Scientist: Which two sequences are we discussing? I have the target, a Class IV adenylate cyclase from Methanomicrobiales: MLEIEIKVRVSNIEEIKANIMKIGGRHSETVTEEDMYYNAPHRDFGITDEALRVRSAGGKTILTYKGPKNTLKGSKIREEHNLHLDDAKTFDTILKNLGFREVARVRKLREYYTYQDFSIALDNVEELGEFVEIELITENNAELAATRVDTLAEKLGVNGERLSISYLELLLSTH
And the 63-residue minibinder every mutant descends from: NIKKILNAIIDILDDIGYILVKRRRRRRANGESSEDDKIDIEISEIIAIIIEMIRILLDILEQ

Structure prediction before any mutation:
């Protein structure tokens, strides 16, 4: 299962929202997400281009691992694995006993929209500003999915520079 | 009249697609990985293709 995603900083998020509604997109959820990112003691995820995070959102706690990024037609492609955590504090203790360390927290207000099989996120990220993410998930058709993402981005007016770096990387570089 | 039927079919397919994407998002947010996600992804892709084919037919009928 592959995630095909673009991320674009925007200054016209309300116009993009109107465009989503105009093509028949639907609001599905608004959620505050608070992410704690960790680094390993035996390799530097900043160098290996990996991510390990614990997300608190909607009363749920989810551990996520993301593998190294690949790019296809301006879209990011990376493996993603998610696991529900009953006890984030115990997990944090286990990781710290194994030598993992906290890197940073990223907090955002995310509005989710759906159009066909796309997931669209309109993000207000604390300290960073406003962003749009357009995502497809596919089993086998990454090249087609990347083309479909590009077509939708153009239709919505999401035409800015596509960021290859995460909100975490942006936050760490903002000083 | 045919146009009204085709638009109604698009609306139904769009509702199904919405449900499938929302269900997949919910499983992912719950840390659940299942064979059902693979099936939902495949059905979602098929639905998107069918909607586009119907929109092409609607364009032809506009001629």
């Amino acid at each position: 299962m592959l995630e095909i995603e673009i991320k674009v900083r925007v200054s016209n998020i309300e116009e993009i929202k109107a465009n989503i509604m105009k093509i028949g997109g639907r609001h599905s959820e608004t959620v505050t997400e608070e992410d704690m990112y960790y680094n390993a003691p035996h390799r530097d995820f900043g160098i290996t281009d990996e991510a390990l995070r614990v997300r608190s959102a909607g009363g749920k706690t989810i551990l996520t691992y993301k593998g190294p990024k690949n790019t296809l037609k301006g879209s990011k492609i990376r493996e993603e694995h998610n696991l529900h955590l009953d006890d984030a504090k115990t997990f944090d203790t286990i990781l710290k006993n194994l030598g993992f360390r906290e890197v940073a927290r990223v907090r955002k207000l995310r509005e989710y929209y759906t159009y066909q099989d796309f997931s669209i996120a309109l993000d207000n990220v604390e300290e960073l500003g406003e962003f749009v993410e357009i995502e497809l998930i596919t089993e086998n058709n990454a090249e087609l999915a990347a083309t479909r993402v590009d077509t939708l981005a153009e239709k919505l007016g999401v035409n800015g520079e596509r960021l290859s770096i995460s909100y975490l990387e942006l936050l760490l570089s903002t000083h | 009249n045919i146009k009204k039927i085709l638009n109604a079919i698009i609306d139904i397919l769009d509702d199904i697609g919405y449900i499938l994407v929302k269900r997949r998002r919910r499983r992912r947010a719950n840390g659940e990985s299942s064979e059902d996600d693979k099936i939902d992804i495949e059905i979602s892709e098929i639905i998107a293709i069918i909607i586009e084919m119907i929109r092409i037919l609607l364009d032809i009928l506009e001629q």

Colleague: Those are the two. The binding effects come from scoring modelled interfaces, so structures and outcomes alike are computed, not measured.

Scientist: What does the site look like?

Colleague: It is mostly strands, with some loop and a little helix. The target offers acidic residues (E3, E29, D117, E135, E139), basic ones (R26, K60), greasy M1 and I137, and a polar stretch around Y112, T114 and S119. The binder lays two helices across it. In the starting model, binder D14 and D15 pair with target R26, binder R28 pairs with target E3 and E135, and binder I41 sits against target M1 and I137.

Scientist: First mutant, a single substitution in helix 2: what consequence does S44D have for binding?

Colleague: Binding is predicted to become weaker, so the starting design remains the incumbent. S44 only grazes target D117, and with D44 the model no longer places the binder with confidence. A likely reason is repulsion, since D44 brings a negative charge near the negative D117.

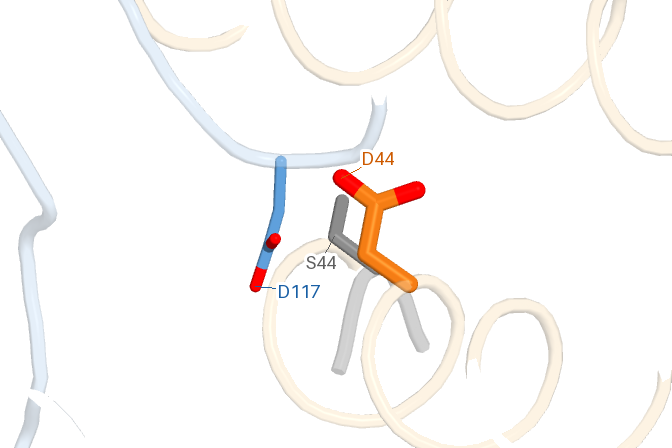
Close-up of S44D near target D117, with the old side chain gray, the new one orange and the target's residue blue. The close-ups each come from a single predicted structure, whose polar contacts are dashed; the discussion ignores those that don't recur across predictions.

Scientist: Your verdict on Y18H in helix 1 with S44A in helix 2: a help, a hindrance, or neither?

Colleague: A help, by the prediction, and this mutant becomes the incumbent. Y18 leans on target R26, S28 and T114; H18 keeps the first two and hydrogen-bonds to T114. A44 touches D117 as lightly as S44 did. Perhaps the smaller, more polar H18 suits this polar patch, but the two substitutions aren't separated.

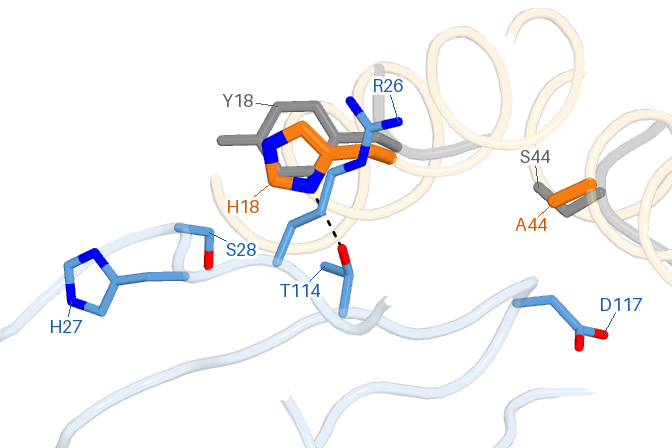
Close-up of Y18H and S44A, with target R26, H27, S28, T114 and D117.

Scientist: Would the binder bind better or worse after D14Q, V21D and R25T in helix 1, plus I51Q in helix 2?

Colleague: Much worse, the prediction says, and the incumbent stays. Before the change, V21 rests against target T114 and D117, while R25 hydrogen-bonds to S28, pairs with E29 and lies against Y112. D14 and I51 make only light contact, with R26 and Q116. The mutant has no reliable placement, so its new contacts can't be read. D21 would put a negative charge near D117, which may hurt, but four substitutions share the blame.

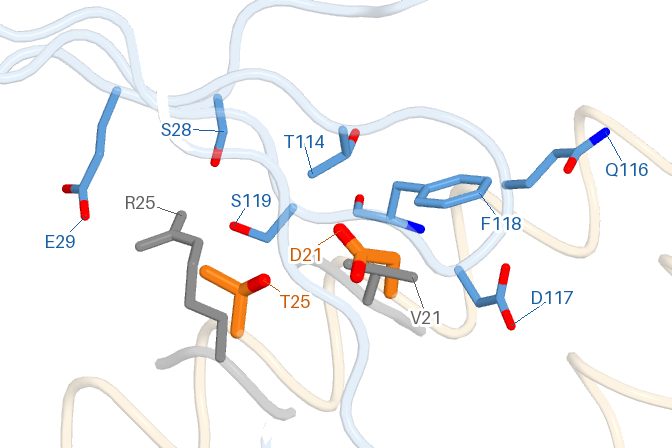
Close-up of V21D and R25T, with target S28, E29, T114, Q116, D117, F118 and S119.

Scientist: Is G31K, in the loop between the helices, together with A48E in helix 2, a neutral change as far as binding goes?

Colleague: No, it's predicted to be strongly detrimental, and the incumbent holds. G31 brushes target I62, N82, L83 and H84, and A48 nestles against Q116. Neither new side chain has a dependable position in the model. E48 is bulkier than alanine and negative, with D117 nearby, which could explain part of the loss; K31 may contribute too.

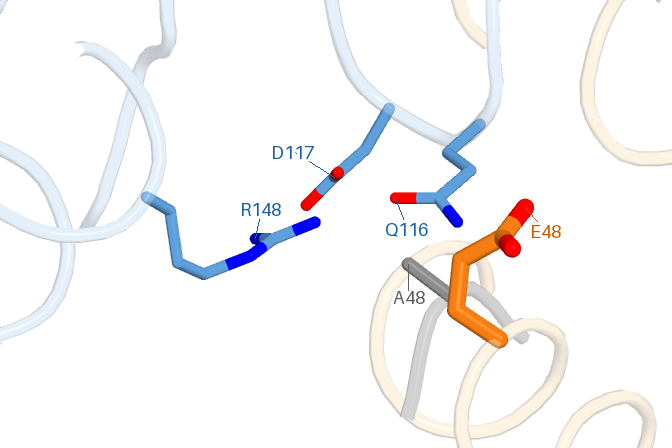
Close-up of A48E, with target Q116, D117 and R148.

Scientist: Relative to the incumbent, would N30Y, at the end of helix 1, and E52S in helix 2 be expected to raise or reduce binding?

Colleague: Neither; binding is expected to stay about the same, and the incumbent is kept. Y30 still covers target K60 and adds I62, while S52 gives up E52's hydrogen bond to Q116. The added contact may offset the lost one.

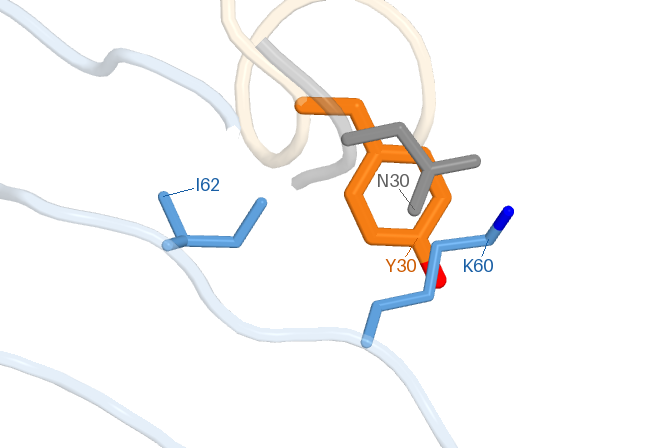
Close-up of N30Y, with target K60 and I62.

Scientist: Is binding preserved, improved, or reduced following E45M and A48S, both in helix 2?

Colleague: Preserved, as predicted, with no new incumbent. M45 loses a hydrogen bond to target T138 but also removes a negative charge close to D117. S48 stays against Q116 and gains hydrogen bonds to D117, including its backbone. These gains and losses may simply balance.

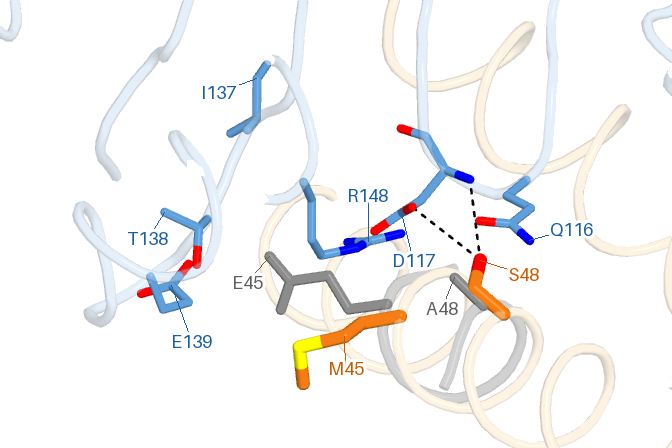
Close-up of A48S and E45M, with target Q116, D117, I137, T138, E139 and R148.

Scientist: Back to helix 1 with one substitution, R25I. What consequence does it have?

Colleague: Binding is predicted to become far stronger, and this mutant is the new incumbent. R25 has a hydrogen bond to target S28, a salt bridge with E29 and contact with Y112. I25 keeps only the contact with Y112. It is the sole substitution, so the gain belongs to it. Presumably a greasy side chain suits the aromatic Y112 better than a charged one, by enough to outweigh the lost polar contacts.

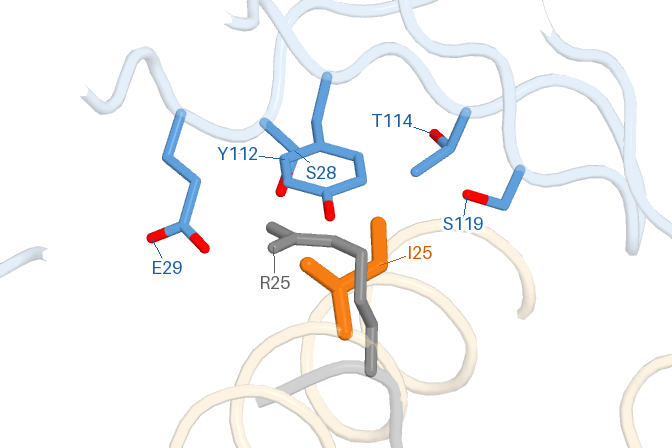
Close-up of R25I, with target S28, E29, Y112, T114 and S119.

Scientist: Your verdict on K22V in helix 1 with K38R at the start of helix 2: a help, a hindrance, or neither?

Colleague: Neither, really; predicted binding is about level and the incumbent remains. V22 has a looser hold on target S28 than K22 did. R38 stays against M1 and adds a salt bridge with E139. One may cancel the other.

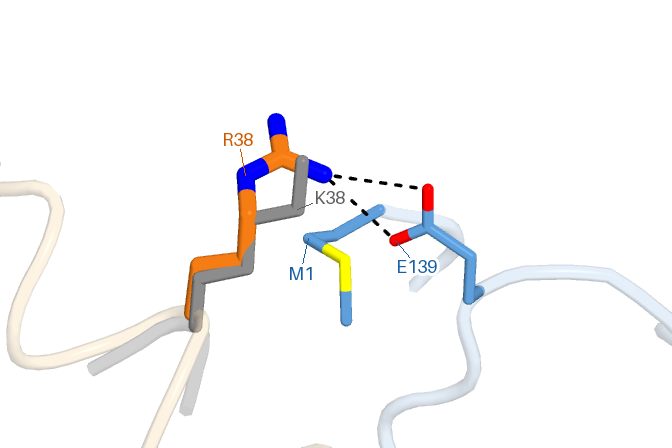
Close-up of K38R, with target M1 and E139.

Scientist: Would the binder bind better or worse after R28L in helix 1 and E45D in helix 2?

Colleague: Far worse, according to the prediction, so no change of incumbent. R28 bridges target E3 and E135; E45 lightly meets D117 and T138. The mutant's placement is uncertain. Leucine can't pair with two acids, which probably matters, though E45D came along with it.

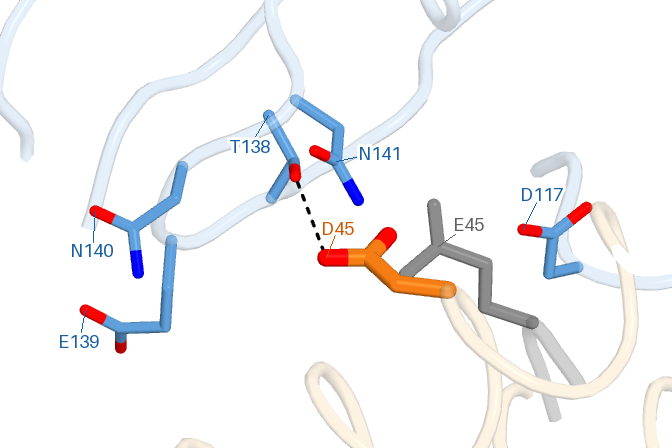
Close-up of E45D, with target D117, T138, E139, N140 and N141.

Scientist: Is the set S34G, D37Y, I41V and E42R, all in helix 2, a neutral change?

Colleague: No, it's predicted to be beneficial, and it becomes the incumbent. E42 sits near target E139, like charge facing like; R42 forms a salt bridge with it instead. V41 keeps I41's contact with M1 and I137. G34 and Y37 add only faint touches, to M1 and to E3 and I137. The charge reversal at 42 is the likeliest contributor, but nothing isolates it.

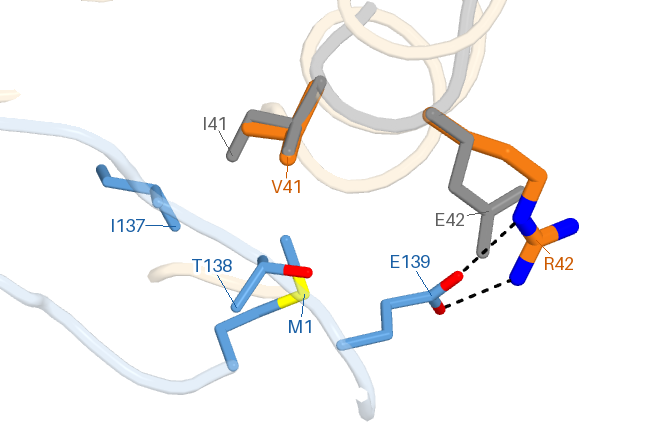
Close-up of I41V and E42R, with target M1, I137, T138 and E139.

Scientist: Relative to that incumbent, are H18N and V21S in helix 1, G31Q in the loop and V41Q in helix 2 expected to raise or reduce binding?

Colleague: Reduce it, the prediction says, and by a lot; the incumbent stands. H18 contacts target R26 and T114, V21 lies on T114, D117 and S119, V41 covers M1 and I137, and G31 skims N82. The model is unsure where the mutant sits. Two greasy side chains become polar, a plausible cost, but the four can't be told apart.

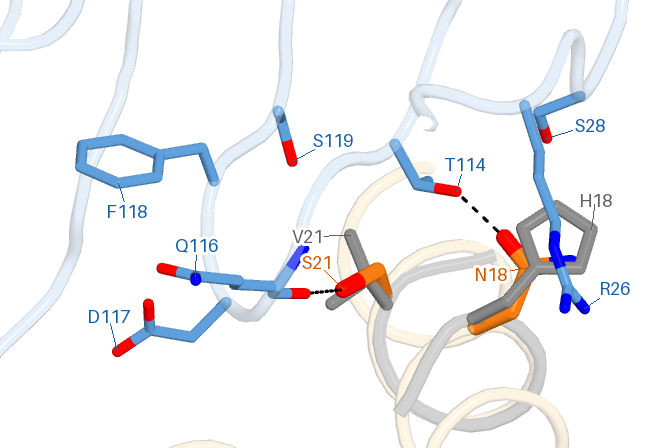
Close-up of V21S and H18N, with target R26, S28, T114, Q116, D117, F118 and S119.

Scientist: Is binding preserved, improved, or reduced following N30Y in helix 1 and V41R in helix 2?

Colleague: Reduced, and sharply, in the prediction; the incumbent is retained. Y30 leaves target K60 for G58, losing N30's hydrogen bond. R41 still reaches M1 and I137, but a charge against greasy residues is a likely penalty. N30Y was tolerated earlier beside E52S, which hints at V41R without proving it.

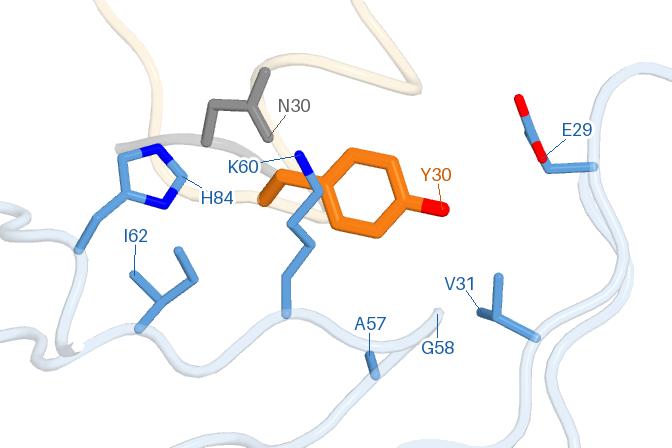
Close-up of N30Y, with target E29, V31, A57, G58, K60, I62 and H84.

Scientist: What consequence do D14N in helix 1 and K38R in helix 2 have?

Colleague: None to speak of; predicted binding is about unchanged, as is the incumbent. N14 loses D14's salt bridge with target R26, while R38 gains one with E139 and keeps M1. The trade looks even, perhaps because D15 can still pair with R26.

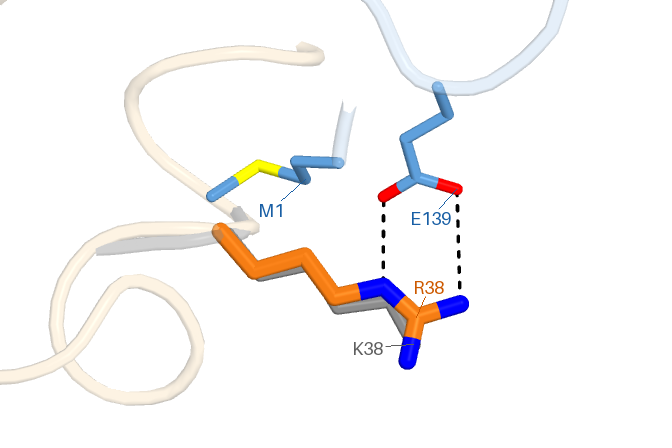
Close-up of K38R, with target M1 and E139.

Scientist: Your verdict on G17F in helix 1 with E52D in helix 2: a help, a hindrance, or neither?

Colleague: A serious hindrance, by the prediction, and the incumbent survives. F17 actually gains contact with target Q116 and D117, where G17 only skimmed Q116. D52 loses E52's hydrogen bond to Q116, and A48 loses its contact with D117. The contacts don't fully explain so large a drop; crowding by the much bigger F17 is one possibility.

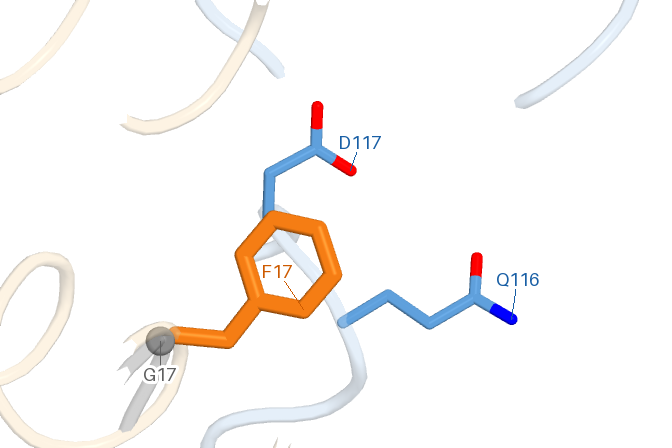
Close-up of G17F, with target Q116 and D117.

Scientist: Would the binder bind better or worse after D15H and I25H in helix 1, plus V41Y and E52V in helix 2?

Colleague: Worse, the prediction suggests, leaving the incumbent in place. H15 loses the salt bridge with target R26, and V52 the hydrogen bond to Q116. H25 stays on Y112 and S119 and adds hydrogen bonds to S28 and S119; Y41 still meets M1 and I137. Losing the negative charge opposite R26 may contribute, but the blame can't be divided.

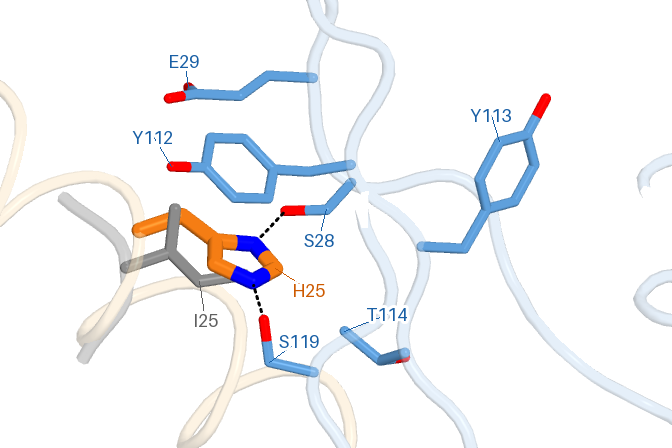
Close-up of I25H, with target S28, E29, Y112, Y113, T114 and S119.

Scientist: Is R28N in helix 1 with E45V in helix 2 a neutral change?

Colleague: No, it's predicted to be detrimental, and the incumbent is unchanged. N28 has no lasting contact, so the salt bridges with target E3 and E135 vanish, along with the cover over I137. V45 loses the hydrogen bond to T138. Losing R28's positive charge beside two acids is the likelier cause, though the pair was tested together.

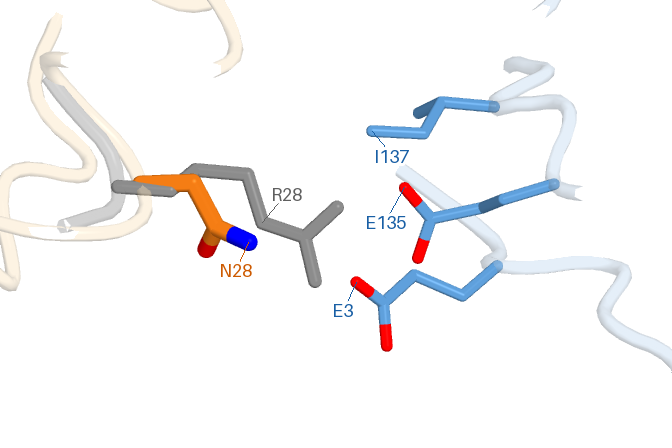
Close-up of R28N, with target E3, E135 and I137.

Scientist: That was the last mutant. Which design finishes as the overall best?

Colleague: The incumbent carrying Y18H, S44A, R25I, S34G, D37Y, I41V and E42R, predicted to bind far better than the start: NIKKILNAIIDILDDIGHILVKRRIRRRANGESGEDYKIDVRIAEIIAIIIEMIRILLDILEQ

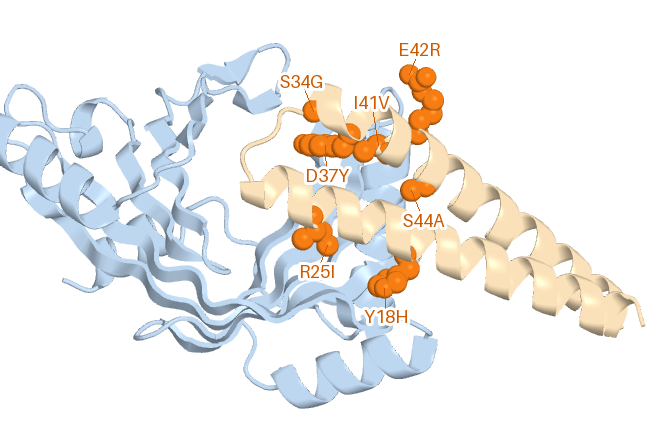
The whole final complex, target pale blue and binder pale orange, with the side chains that differ from the start as orange spheres.

Scientist: So what does this target want from a binder?

Colleague: The predictions favor a greasy side chain at binder 25, against target Y112; R25I is the clearest lesson because it was tested alone. At 41, they favor a modest greasy residue against M1 and I137: glutamine, arginine and tyrosine all appeared in losing mutants, though never alone. V21 likewise looks best left greasy.

Charge should complement the target. Arginine at 28 faces E3 and E135, and both mutants that removed it lost ground. Arginine at 42 suits E139, and acids at 14 and 15 suit R26, though 14 seems to tolerate asparagine. Avoid a new acid at 44, near D117, a result that also stands on its own. Keep 48 small: serine was tolerated, while glutamate came with a large loss. Bulk at 17 is suspect too, with the doubt that E52D was present. An extra contact or salt bridge isn't a guarantee: K38R gained one twice, each time with a partner substitution, and predicted binding hardly moved.